Shaping a helical minibinder against a bacterial RidA family protein

The starting design is a 65-residue minibinder that lays two helices across a mostly helical face of its target, a bacterial RidA family protein.

Target: MSKQQIIAKNGPKPGGAYSPGLRVGDFIFVSGQTPTDPATGKIVGETIEEQTTQTIENLKAILEAGGATLADVVKVSAHLTDLSLFQRYNQVYATYFPDPKPTRTTVGSQLLGFMVEIDAIAYVGKE

Starting binder: QSESDEGLSPEERAYRRYLRNLFQRLYDKNEDRVYELRQQPPTRENRREIAYTQSLMEILREQLQ

Computed backbone of the complex, before any changes:
């Protein structure tokens, strides 16, 4: 079973030794996304709400380039610099995931100049 | 609807207004996206993306009430 790299034309580009997305069989693995504007390379937003929005839009762009949507996501790993931000992050997060929602872990982590980083796994198998 | 705002502190009202503005922008972006997708061939992937985007608009509509 081969690995197929996914790069969104107007989405995040690889910035190092990783793929933005990788399809293996019926699964798509999306690397940790940050609130970086893919066109400028700069962090978008001063609030956790704005940063969560940009971060999830970046996940969405990669999934769409792989022929999937966020409704196909089965696992989310989220990292916040400060867990007191959880409810505010969650208000935005919830607008991106219809039922049934993906499984999720949210933890506190040191991050490099932004407040949130999110990775995801999607399942794109047929009925 | 106006009753849901009574009893909130000024800070809570400002935050709810901020969220409503953010959710309105997201709703509008998704509405534009559905329009764009409807101009494309109706493949399975296209139809699934439209359905997903419409489900987000419903979630956002509830928040904007």
């Amino acid at each position: 079973m081969s690995k197929q790299q996914i790069i969104a034309k107007n989405g995040p580009k690889p910035g190092g030794a990783y793929s933005p997305g990788l399809r293996v069989g019926d699964f798509i693995f999306v690397s940790g996304q940050t609130p970086t504007d893919p066109a400028t390379g700069k962090i978008v937003g001063e609030t956790i709400e704005e940063q969560t929005t940009q971060t999830i839009e970046n996940l969405k762009a990669i999934l769409e380039a792989g022929g999937a949507t966020l409704a196909d996501v089965v696992k989310v790993s989220a990292h916040l610099t400060d867990l007191s931000l959880f409810q505010r992050y969650n208000q935005v997060y919830a607008t991106y995931f219809p039922d049934p929602k993906p499984t999720r872990t949210t933890v506190g982590s040191q991050l490099l100049g932004f407040m949130v980083e999110i990775d995801a796994i999607a399942y794109v198998g047929k009925e | 609807q106006s009753e849901s705002d009574e009893g909130l502190s000024p800070e809570e009202r400002a935050y709810r207004r901020y969220l409503r503005n953010l959710f309105q922008r997201l709703y509008d972006k998704n509405e534009d996206r559905v329009y764009e997708l409807r101009q494309q061939p109706p493949t399975r992937e296209n139809r699934r993306e439209i359905a997903y985007t419409q489900s987000l608009m419903e979630i956002l509509r509830e928040q904007l009430q």

Below, target residues are always marked as such, and the rest belong to the binder. On helix 1, Y15 and Y18 lie against target E49, hydrogen bonding to target E49 and T47 respectively. F23 covers target V92 and T95, and K29 pairs with target E57. On helix 2, Y52 sits among target K60, T69, L70, A71 and P98 and hydrogen bonds to the backbone of target Y96, while S55, L56, I59 and L60 line target T95, Y96 and P98. R44 and R48 form salt bridges with target E127 and D72.

Every structure and binding outcome here comes from prediction, and none has been measured. Each design modifies the incumbent, the best design so far, and is judged against it.

Design 1. As a result of L26->A and E49->K, predicted affinity falls sharply, and the binder has no reliable placement. L26 on helix 1 had grazed target T53, E57, T95 and Y96, and E49 on helix 2 had rested on target E64 and T69. Lysine should relieve the like-charge pairing with target E64, whereas alanine gives up reach, but the two effects cannot be separated. The starting design remains the incumbent.

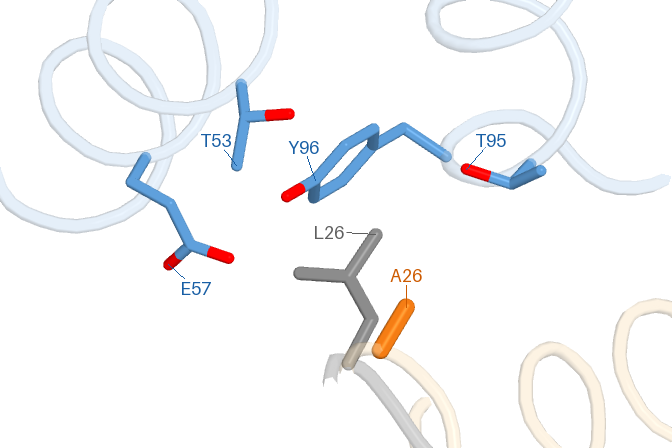
L26->A, with the variant laid onto the earlier pose near target T53, E57, T95 and Y96; old side chains are gray, new ones orange and target residues blue. Dashes in these pictures mark polar contacts in a single prediction; the text follows the consensus of the predictions, so the two can differ.

Design 2. The effect of R44->M and R48->T is to reduce predicted engagement. Both helix 2 salt bridges go: methionine finds no lasting partner in place of target E127, and threonine, having lost target D72, only brushes target T69. Losing both charge pairs at once may be the cost. Neither change is kept.

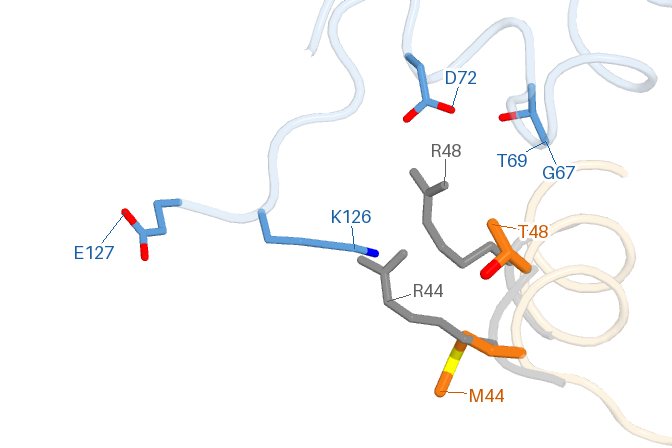
R44->M and R48->T, with target T69, D72, K126 and E127.

Design 3. Should Y52->V be adopted, the target is expected to be held more weakly. Valine reaches only target T69 and A71, giving up the hydrogen bond and the contacts with target K60, L70 and P98. L56 moves against target F97 and P98 as S55 and I59 leave that proline. A short side chain apparently cannot fill this site, and tyrosine stays.

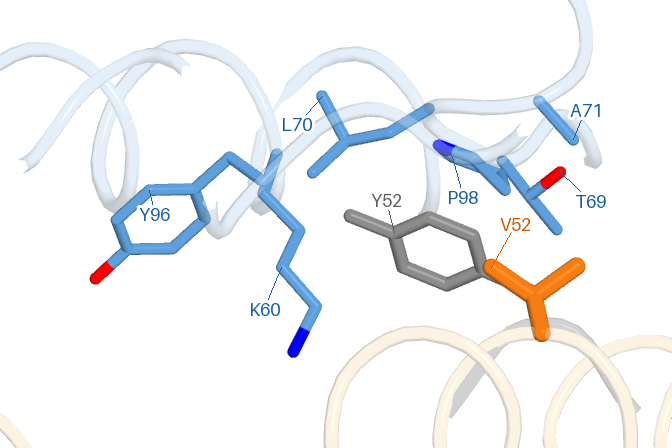
Y52->V among target K60, T69, L70, A71, Y96 and P98.

Design 4. The L56->I change helps predicted binding. Isoleucine rests on target Y96 just as leucine did, and the one gain is on the other helix, where L19 meets target Q91. The branched side chain may seat the helices a little differently, though the contacts do not really explain the result. This becomes the incumbent.

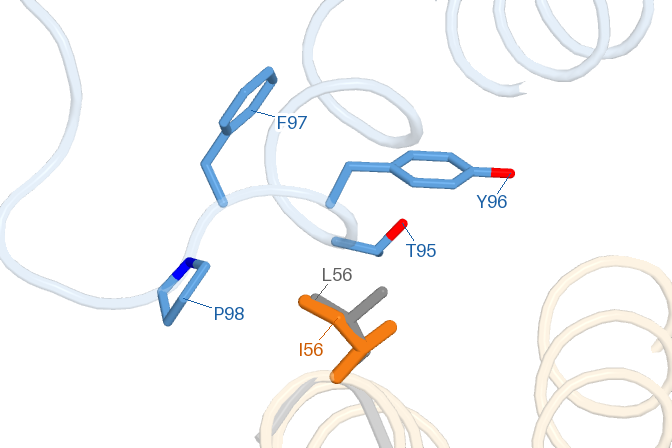
L56->I beside target T95, Y96, F97 and P98.

Design 5. With L22->R, modelled affinity drops steeply and no dependable pose emerges. This helix 1 leucine had made only light contact with target E49, T53 and V92. Although a glutamate is nearby, the space may be too confined for a long, charged side chain. Leucine is retained.

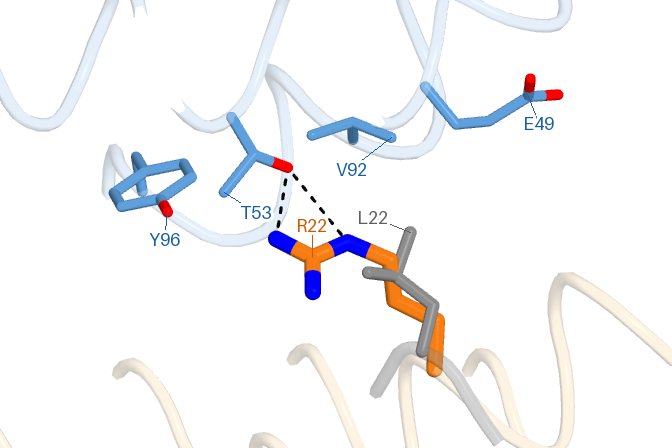
L22->R near target E49, T53, V92 and Y96.

Design 6. R48->A with L60->K leaves predicted engagement comparable to the incumbent's. Alanine drops the salt bridge to target D72. Lysine, near the end of helix 2, keeps leucine's contact with target T95 and adds hydrogen bonds to its side chain and backbone, while L26 settles against target T53. Gain and loss may cancel, or both may be small. Neither change goes forward.

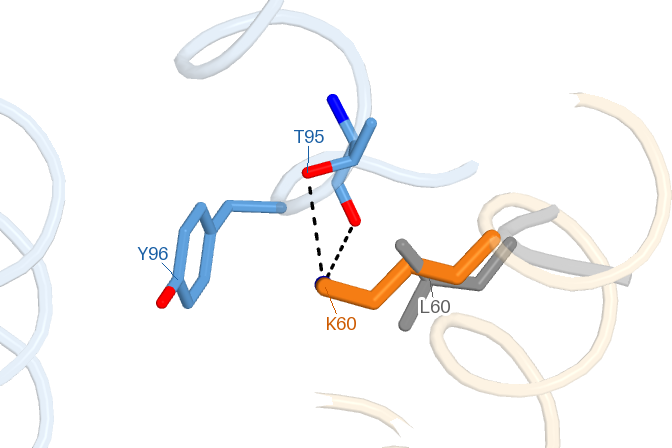
L60->K beside target T95 and Y96.

Design 7. If K29->V and Y52->L are adopted, the computed hold on the target is far weaker, with no trustworthy pose. Valine cannot make the salt bridge to target E57, and leucine lacks tyrosine's ring and hydroxyl. Design 3 makes position 52 the likelier cause, but position 29 may contribute. Both are discarded.

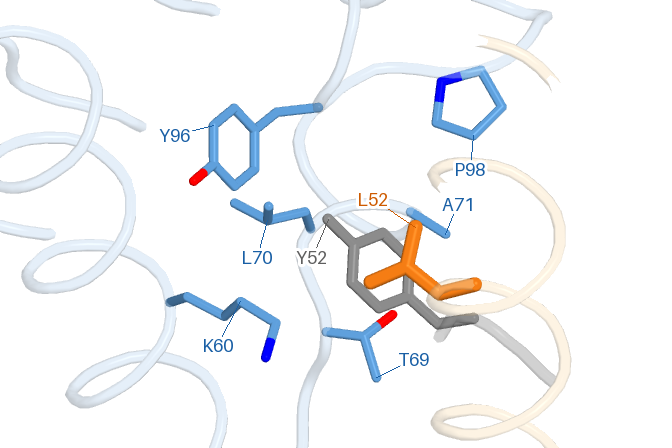
Y52->L among target K60, T69, L70, A71, Y96 and P98.

Design 8. The L22->Y change hurts predicted binding. Tyrosine actually touches more than leucine did, lying against target E49, E50 and V92 and hydrogen bonding to target T53 and the backbone of target E49. But its neighbours shift: Y15 trades its packing on target E49 for target R88, and F23 moves from target V92 to Q91. As with arginine, the likely trouble is too much bulk, so leucine stays.

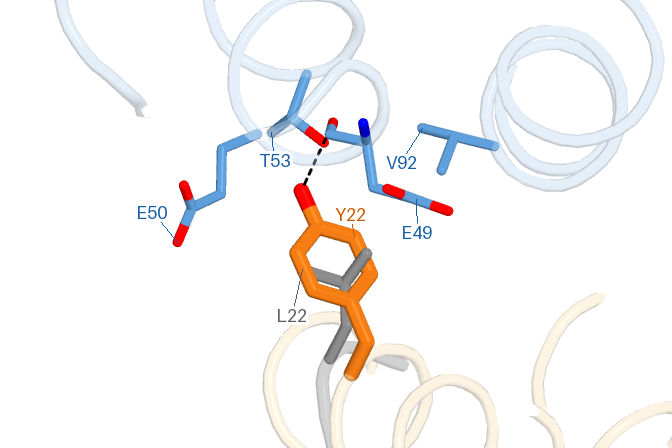
L22->Y with target E49, E50, T53 and V92.

Design 9. After R48->H and S55->R, predicted affinity holds. Histidine replaces the salt bridge to target D72 with a hydrogen bond and leans on target A68 and T69. Arginine keeps serine's contact with target P98 and reaches the backbone of target D99. These polar contacts may be too exposed to water to add much, and the incumbent stands.

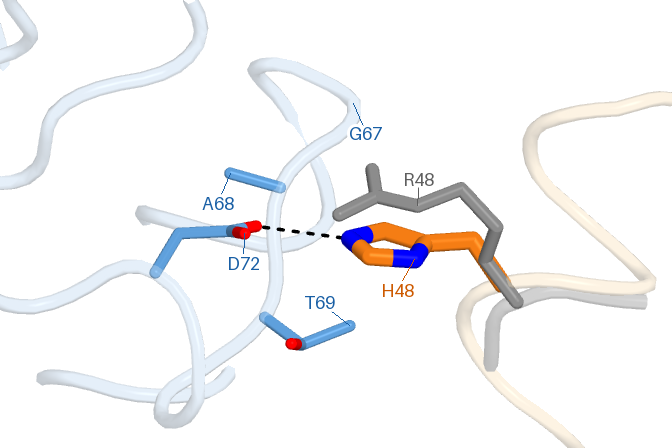
R48->H beside target G67, A68, T69 and D72.

Design 10. The effect of L26->R and E45->F is improved engagement in the model. Where leucine made glancing contacts, arginine lies along target Y96 and hydrogen bonds to it and to both the side chain and backbone of target T95. On helix 2, E45 had only skimmed target G67; phenylalanine covers target E64, G67, A68 and T69 and removes a negative charge from an acidic neighbourhood. New salt bridges join R33 to target E64 and E49 to target K60, and Y52 shifts its packing from target T69 to Y96. Both changes look useful, but neither is tested alone. They pass together into the new incumbent.

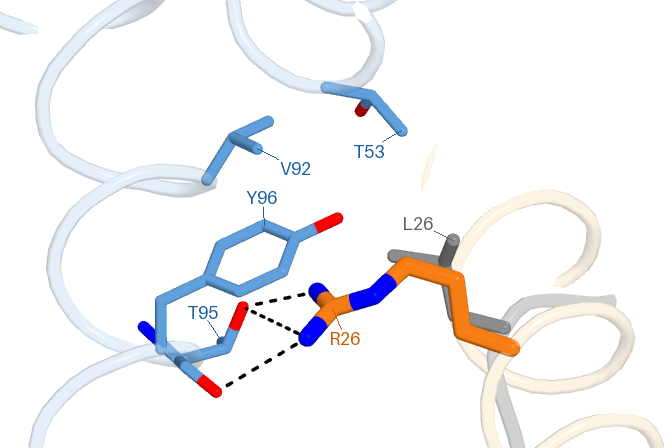
L26->R with target T53, V92, T95 and Y96.

Design 11. Should R48->K be adopted, the target is predicted to be held about as tightly. Lysine preserves the salt bridge to target D72, and Y52 takes over the contact with target T69 from F45. Either cation seems to serve, and arginine is kept.

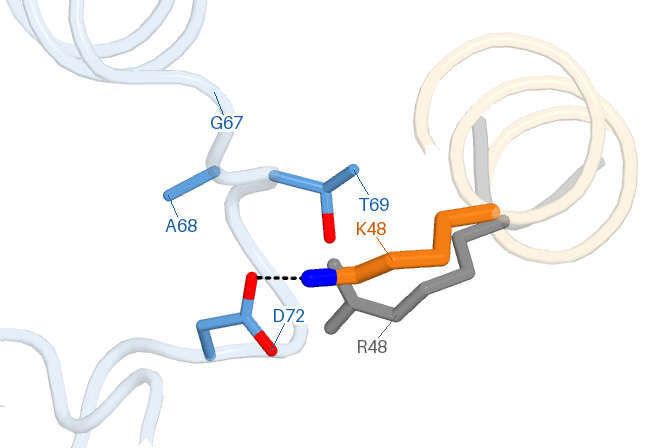
R48->K near target G67, A68, T69 and D72.

Design 12. The L19->D change badly hurts predicted binding. This helix 1 leucine had lightly touched target E49 and Q91, and aspartate puts a negative charge beside that glutamate. Y15 loses its hold on target E49, and Y18 swaps its hydrogen bond from target T47 to E50. Repulsion probably dislodges this end of the helix. The change is dropped.

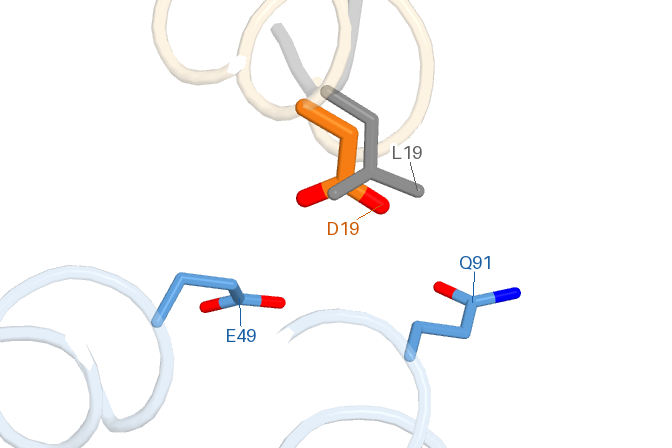
L19->D near target E49 and Q91.

Design 13. With F45->R and E49->R, computed affinity is about unchanged. R45 keeps only target G67 from the patch that phenylalanine covered. R49 gives up the salt bridge to target K60, but ends the like-charge pairing with target E64 and hydrogen bonds to its backbone. Better charge matching may offset the lost packing. The incumbent is unchanged.

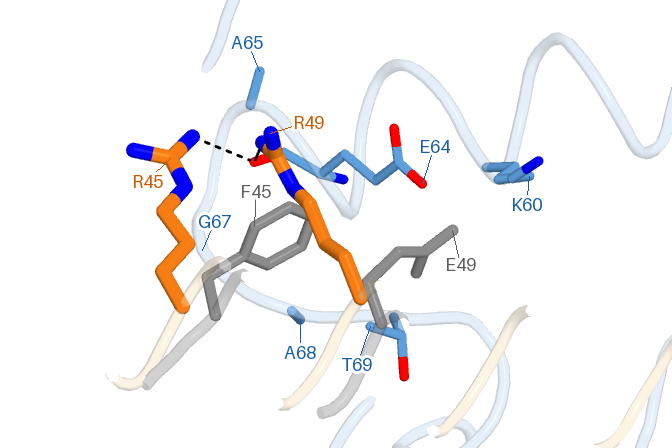
F45->R and E49->R with target K60, E64, G67, A68 and T69.

Design 14. The effect of Y52->F is a large reduction in predicted engagement. The ring still meets target L70, A71 and P98, but the hydrogen bond to the backbone of target Y96 is gone, along with the packing against target K60 and Y96. Since only the hydroxyl is removed, it very likely fixes the ring in place. Tyrosine stays.

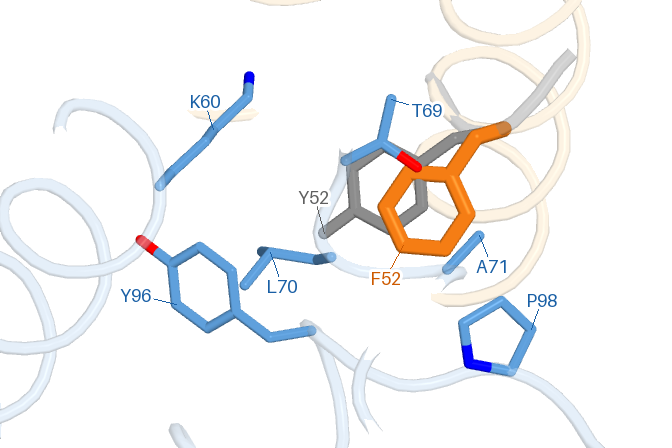
Y52->F among target K60, T69, L70, A71, Y96 and P98.

Design 15. Should K29->R be adopted, the modelled grip is much the same. In the incumbent, K29 no longer holds its original salt bridge, and arginine finds no stable partner either. Y52 loses its packing against target Y96 without evident cost. Lysine is retained.

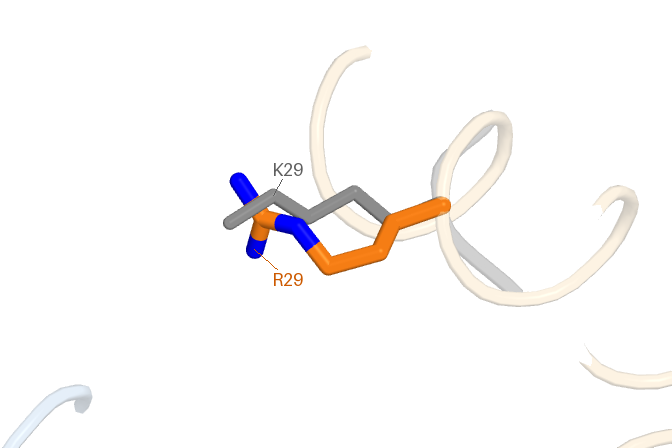
K29->R, with no target residue close enough to be drawn.

Design 16. The paired change R48->Y and Y52->R greatly hurts predicted binding and leaves the pose undetermined. It removes the charge that paired with target D72 and puts a flexible cation into tyrosine's largely nonpolar site. Position 48 has tolerated several replacements and position 52 none, so the latter is the stronger suspect. Neither is kept.

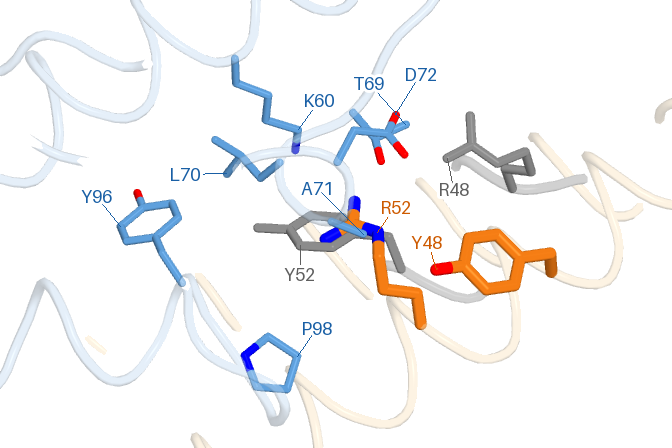
R48->Y and Y52->R with target K60, L70, A71, D72, Y96 and P98.

Design 17. After S4->A, predicted affinity holds. The residue lies in the loop before helix 1, where neither serine nor alanine makes lasting contact with the target. Serine remains.

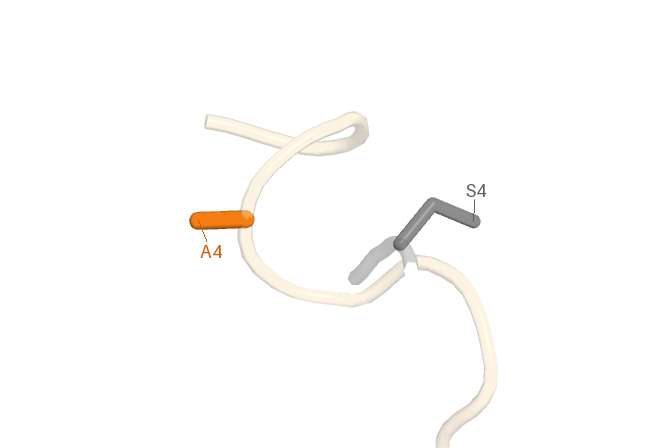
S4->A, with the old binder laid onto the new pose and no target residue close enough to be drawn.

Design 18. R44->P leaves predicted engagement comparable to the incumbent's. The salt bridge to target E127 disappears, R48 gains a hydrogen bond to the backbone of target G67, and Y52 eases off the side chain of target Y96. Proline is presumably tolerated because it falls at the start of helix 2, and the bridge seems dispensable here. The change is not carried forward.

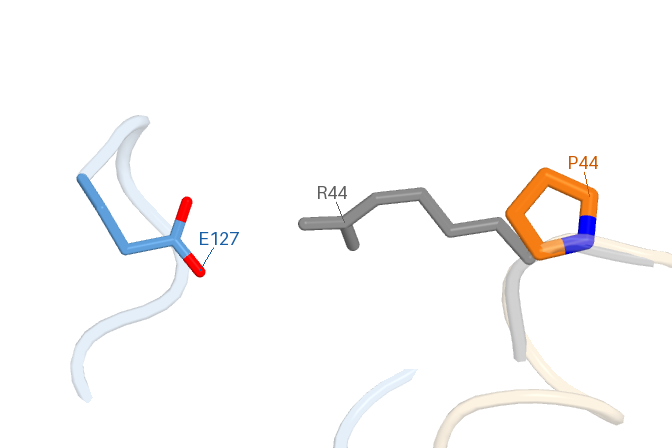
R44->P with target E127.

The best overall is design 10, carrying L26->R, E45->F and L56->I. It is predicted to bind far better than the starting design, with a confidently modelled interface.

Final binder: QSESDEGLSPEERAYRRYLRNLFQRRYDKNEDRVYELRQQPPTRFNRREIAYTQSIMEILREQLQ

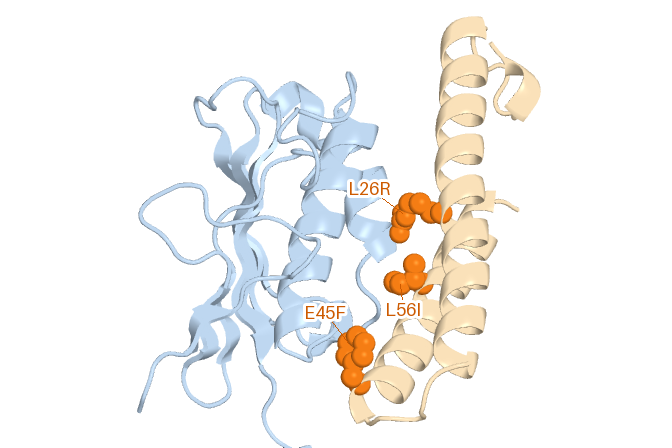
The final complex, with the target pale blue, the binder pale orange and the side chains that differ from the start as orange spheres.

For this target, the predictions favor above all a tyrosine at binder position 52, with its ring among target K60, L70, A71 and P98 and a hydrogen bond to the backbone of target Y96. Even phenylalanine is a poor substitute. They favor isoleucine over leucine at 56, against target Y96, and, as a pair, arginine at 26 to bond with target T95 and Y96 and phenylalanine at 45 to cover target E64 and G67 to T69. Arginines at both 45 and 49 do about as well.

Helix 1 also contributes Y15 and Y18 around target T47 and E49, and F23 over target V92 and T95, though none of these was varied. Between them, the predictions favor keeping leucine at 19 and 22, avoiding an acid at 19 near target E49 and bulkier side chains at 22, even those that add contacts. The peripheral arginines at 44 and 48 appear more forgiving, but replacing both at once is predicted to weaken binding.